# Fitting a nanobody to a HicA toxin

A lysine juts from a helix of the target, with a second lysine beside it and a patch of hydrophobic side chains just beyond. The target is an addiction module toxin of the HicA family from the Patescibacteria group, and the binder is a nanobody. All structures and outcomes here were computed rather than measured, with each replacement judged by its predicted effect on the interface.

Target sequence: MRPLTAKKLISVLLANGFRLARQKGSHAIYRHTNNGIIAPVPLHGKNKPIFIGTFLAIVKQSKIPPEKFKP

Starting nanobody: QVQLVESGGGMVQPGGSLRLSCAASGFTSSDSISSWVRRAPGKGPEWVSTIDDDSSYIDYADSVKGRFTISRDNAKNTLYLQMNSLKPEDTALYYCAKDVIYDDNGKSYWGQGTQVTVSS

Residues are numbered sequentially along each chain, without an antibody numbering scheme, which makes that lysine K7. In the starting model, the binder's CDR2 loop met target K7 and K8 with aspartates, I33 of CDR1 lay against the same helix, and CDR3 reached across to target L20, Q23 and Y30. Each step was made on the best variant so far, the working design, and compared with it.

Step 1. Together, D31Y and K107M were predicted to impair binding severely. Binder D31 in CDR1 had formed a salt bridge with target K46, while K107 in CDR3 had only grazed target L20. The variant could not be placed reliably on the target, so its contacts were unknown and neither replacement could be singled out. The starting sequence remained the working design.

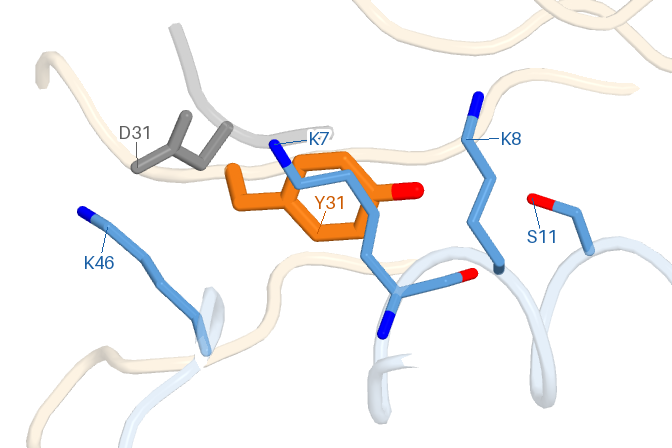
D31Y laid onto the earlier pose near target K7, K8, S11 and K46, with the old side chain gray, the new one orange and target residues blue. Dashes in these pictures mark polar contacts in a single prediction; the discussion ignores those that don't recur across predictions.

Step 2. With S56V in CDR2, the modelled interface deteriorated sharply, and serine was kept. It had made a hydrogen bond to target K8, whereas the variant had no dependable pose. Valine lacks a hydroxyl, so it probably left the lysine's charged tip facing a greasy, bulkier neighbour.

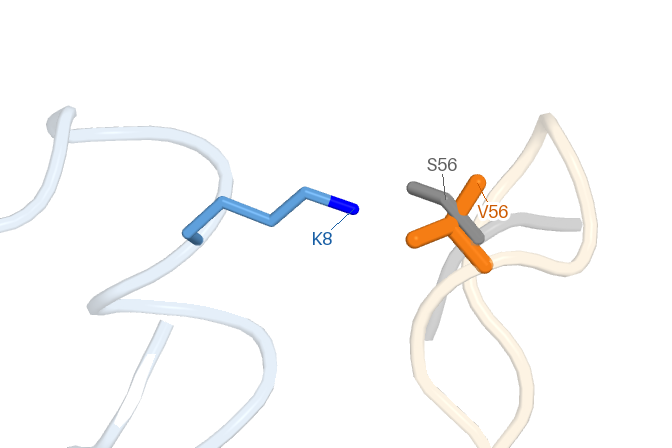
S56V beside target K8.

Step 3. The CDR3 pair Y102S and N105G was predicted to improve binding, and both entered the working design. Y102 had brushed target L43 and K46, while serine brushed only L43. N105 had rested against target Q23, while glycine lightly touched Q23 and L43. Binder I101 gained packing against L43, and binder D103 lost its backbone hydrogen bonds to target H44 and G45. The smaller residues may have let the loop resettle, though their separate effects were unknown.

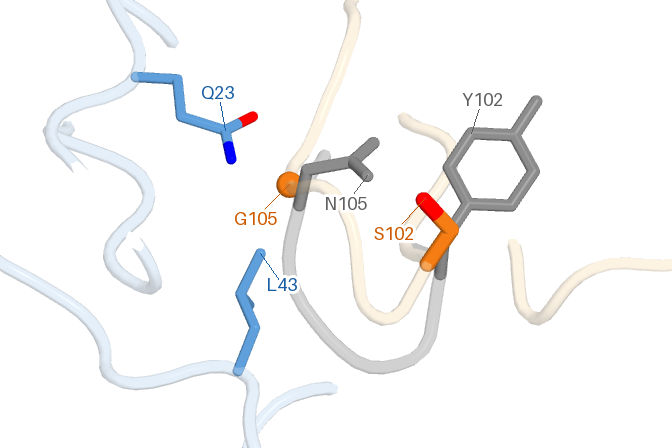
Y102S and N105G with target Q23 and L43.

Step 4. The modelled interface improved with K107Y, which was carried forward. Like the lysine, the tyrosine made only glancing contact with target L20, but binder D103 gained a salt bridge to target K46. The benefit may have been indirect, through a change in the loop's shape or charge.

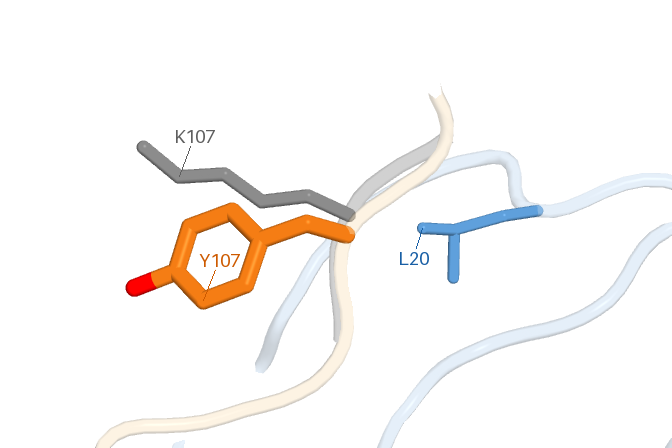
K107Y next to target L20.

Step 5. G106V in CDR3 was predicted to impair binding greatly and was dropped. Valine preserved glycine's backbone hydrogen bond to target Q23 and added packing against L20, A28 and L43. Elsewhere, however, binder T50 lost contact with target S11, and binder I101 with target A6. A side chain here may have propped the binder away from the helix, a reminder that local gains can carry distant costs.

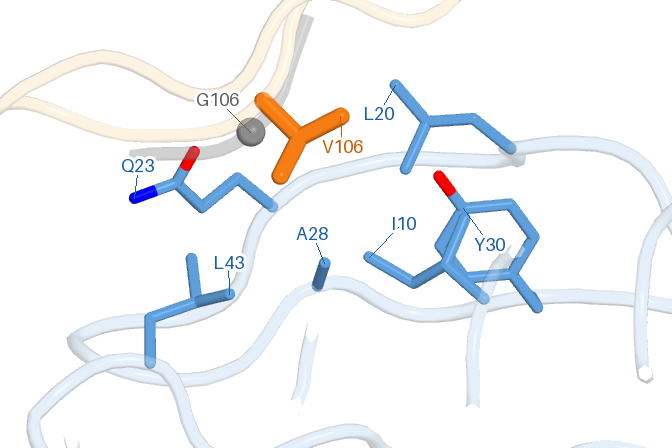
G106V among target I10, L20, Q23, A28, Y30 and L43.

Step 6. D99L, also in CDR3, made the modelled interface deteriorate badly. The aspartate had lain against target L14 and Y30 and hydrogen-bonded to the tyrosine. Leucine is of similar size but cannot make that bond, which may be why no credible pose emerged. D99 stayed.

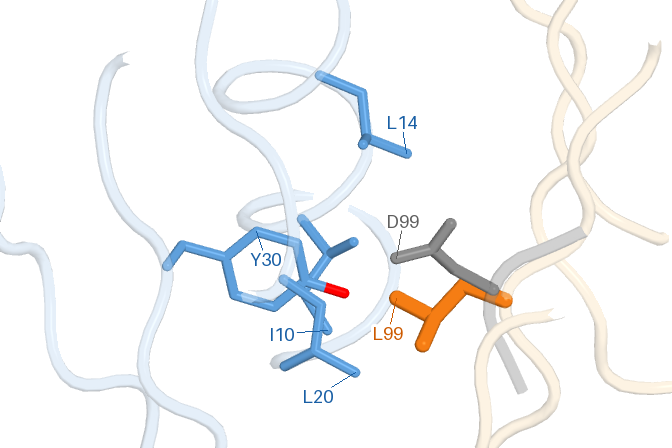
D99L laid onto the earlier pose, with target I10, L14, L20 and Y30.

Step 7. For G106H, the prediction was a large impairment of binding, and the working design was unchanged. Glycine had bonded to target Q23 through its backbone, but the histidine variant had no settled position. Taken with the valine result, this suggested that the loop ran too close to the target here to accept a bulky side chain.

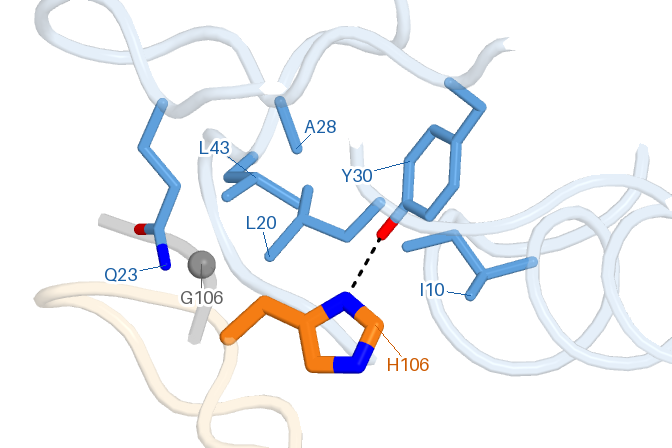
G106H among target I10, L20, Q23, A28, Y30 and L43.

Step 8. When D53W and D59I were combined in CDR2, the modelled interface deteriorated steeply, and neither was kept. D53 had packed against target K7 and formed a salt bridge with it, while D59 had just skimmed target A15. Trading a charge pair for a large aromatic ring was a plausible cause, but the new pose was too uncertain to show it, and D59I could have contributed.

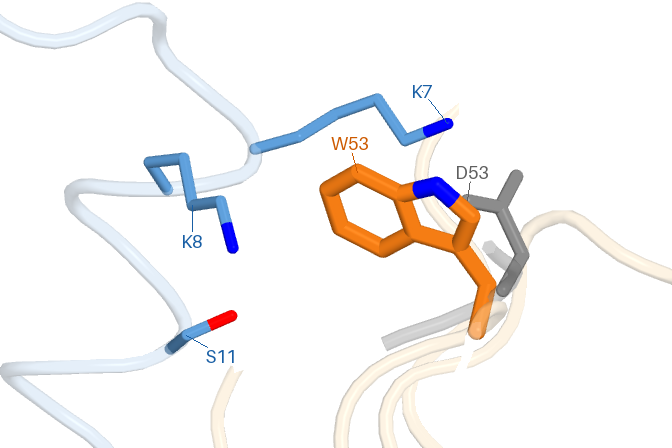
D53W near target K7, K8 and S11.

Step 9. D53Q with D104N was predicted to impair binding heavily, so both aspartates stayed. D53 had paired with target K7, and D104 had sat at the fringe of target Q23. The amides were still polar, yet the variant found no reliable placement. Lost negative charge may have mattered on this lysine-rich surface, although the two replacements were not tested apart.

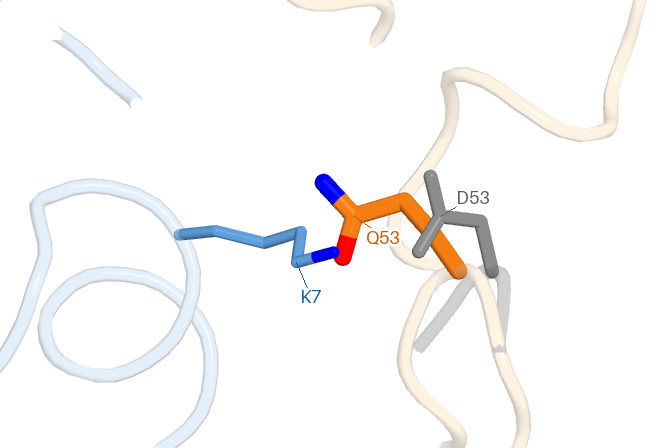
D53Q laid onto the earlier pose beside target K7.

Step 10. After I101E in CDR3, the modelled interface deteriorated drastically. Isoleucine had nestled among target A6, K7, I10, L43 and K46, while glutamate gave no trustworthy pose. Despite the lysines nearby, this spot is largely hydrocarbon, and burying a charge there was probably costly. I101 was retained.

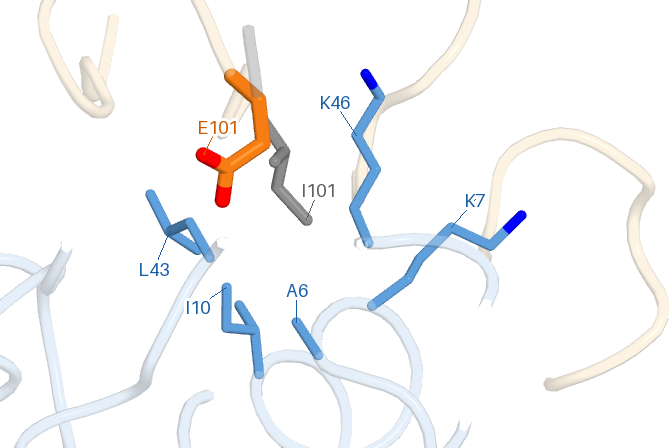
I101E laid onto the earlier pose among target A6, K7, I10, L43 and K46.

Step 11. S35M in CDR1 was predicted to impair binding severely and was set aside. Serine had scarcely reached target L14, and the variant's contacts could not be established. So light a contact did not explain the result, though there may have been no room for a long side chain.

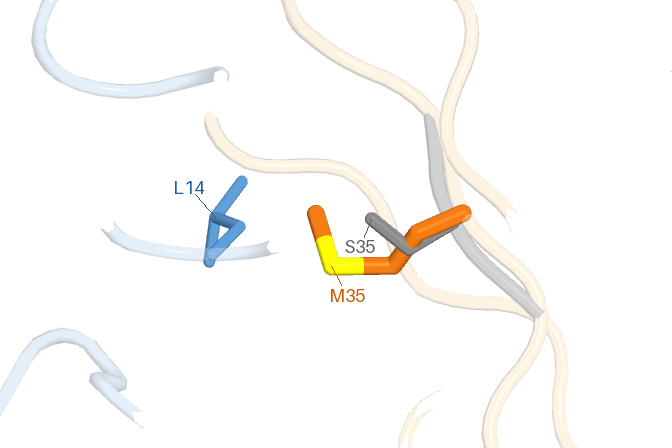
S35M laid onto the earlier pose near target L14.

Step 12. With D31Q, the modelled interface improved, and glutamine joined the working design. It gave up the salt bridge to target K46 but still lay against that lysine, adding packing with target K7 and a hydrogen bond to target N47. Binder D52 also came to rest on K7, and binder D54 formed a salt bridge with it. The longer, neutral side chain apparently repaid the lost charge pair through its reach.

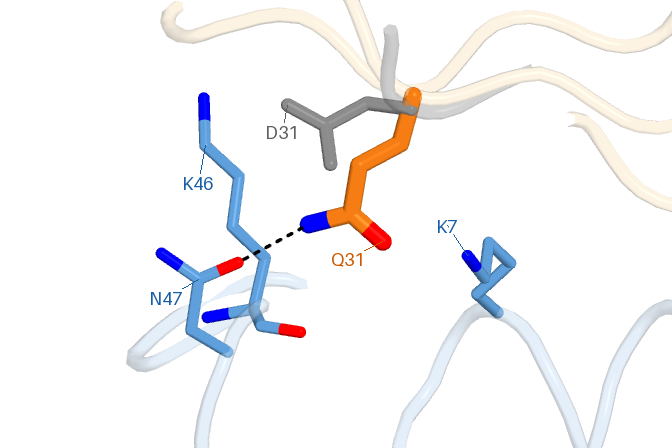
D31Q with target K7, K46 and N47.

Step 13. D99L, tried on the updated working design, was again predicted to impair binding greatly and was discarded. Aspartate had still contacted target L14 and hydrogen-bonded to Y30, and leucine again left the pose unresolved. Having Q31 in the binder did not compensate.

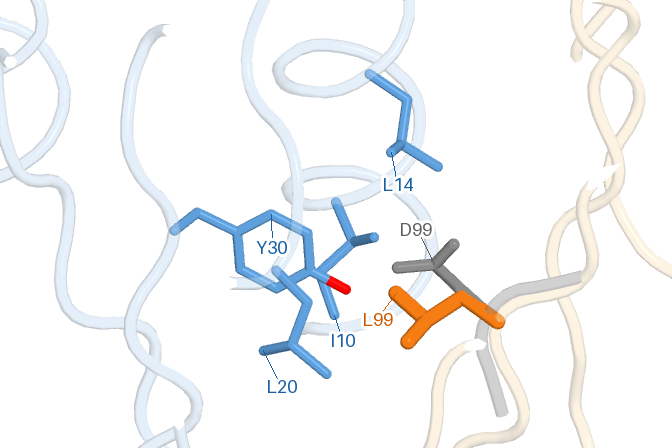
D99L overlaid on the working design's pose, with target I10, L14, L20 and Y30.

Step 14. The modelled interface deteriorated sharply with D99S, which was not kept. The binder adopted a different pose, in which residue 99 left target L14 and Y30 to touch target G53 and hydrogen-bond to the backbone of T54. Polarity alone seemed insufficient: the original arrangement probably relied on aspartate's length or charge.

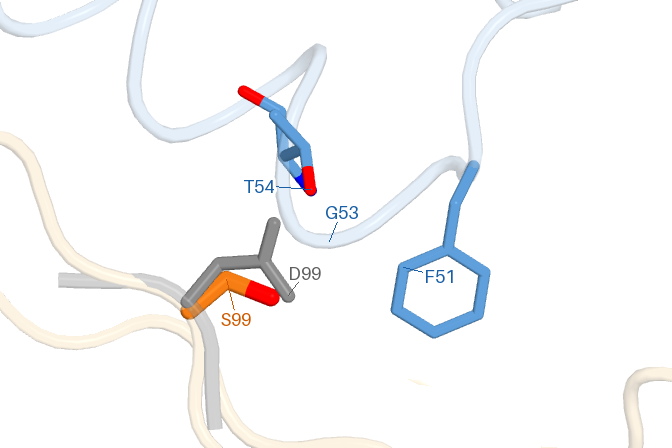
D99S with the old binder laid onto the new pose, near target F51, G53 and T54.

Step 15. Pairing D52W with Y107M was predicted to impair binding by a wide margin, and both were dropped. D52 had leaned on target K7 and formed a salt bridge with K8, whereas Y107 had only brushed target L20. No convincing pose resulted. Disruption at the lysines was a reasonable suspect, but methionine at 107, also present in step 1, was never tested alone.

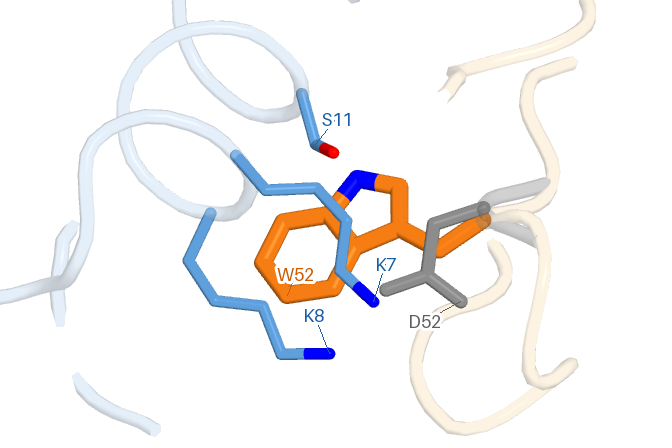
D52W laid onto the earlier pose near target K7, K8 and S11.

Step 16. D103G in CDR3 brought a large deterioration in the modelled interface, so aspartate stayed. Its salt bridge with target K46 vanished, and glycine made no consistent contact in return. The lost charge pair, perhaps along with a floppier loop, was the likely reason.

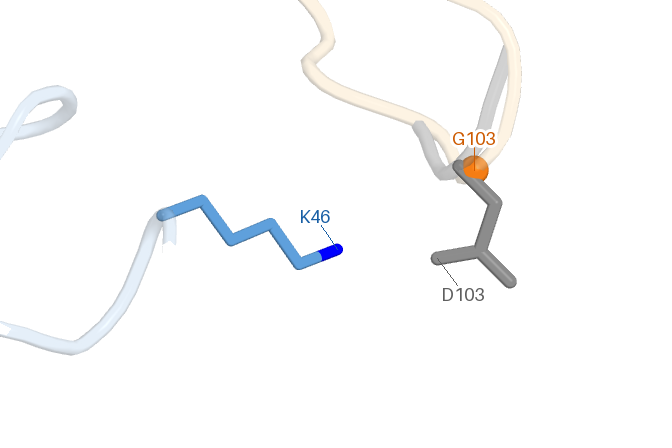
D103G beside target K46.

The best design overall was the one from step 12, carrying D31Q, Y102S, N105G and K107Y. Its interface was modelled with confidence, and its predicted binding was far better than that of the start.

Final nanobody: QVQLVESGGGMVQPGGSLRLSCAASGFTSSQSISSWVRRAPGKGPEWVSTIDDDSSYIDYADSVKGRFTISRDNAKNTLYLQMNSLKPEDTALYYCAKDVISDDGGYSYWGQGTQVTVSS

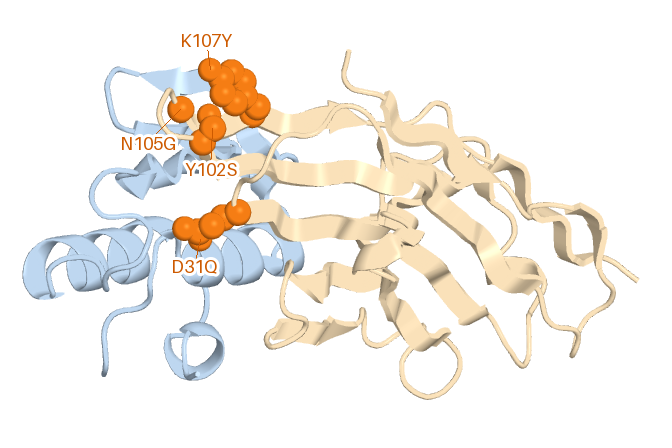
The whole final complex, with the target pale blue, the binder pale orange and the side chains that differ from the start as orange spheres.

Against this target, the predictions favored a hydrophobic center with acidic and polar residues around it. At the center, binder I33 and I101 covered the helix around target K7 and I10, with I101 extending to L43. Binder W47 and Y57 lay farther along the helix, and S108 and W110 met target L20 and R19. Aspartates 52, 53 and 54 faced target K7 and K8, helped by the hydroxyl of S56, while binder D103 paired with target K46 and D99 bonded to target Y30.

The predictions also favored glutamine at binder position 31, tyrosine over lysine at 107, small residues at 102 and 105 taken together, serine at 35 and glycine at 106. They argued against putting a negative charge at 101, adding bulk at 35 or 106, or removing the polar partners at 56, 99 and 103.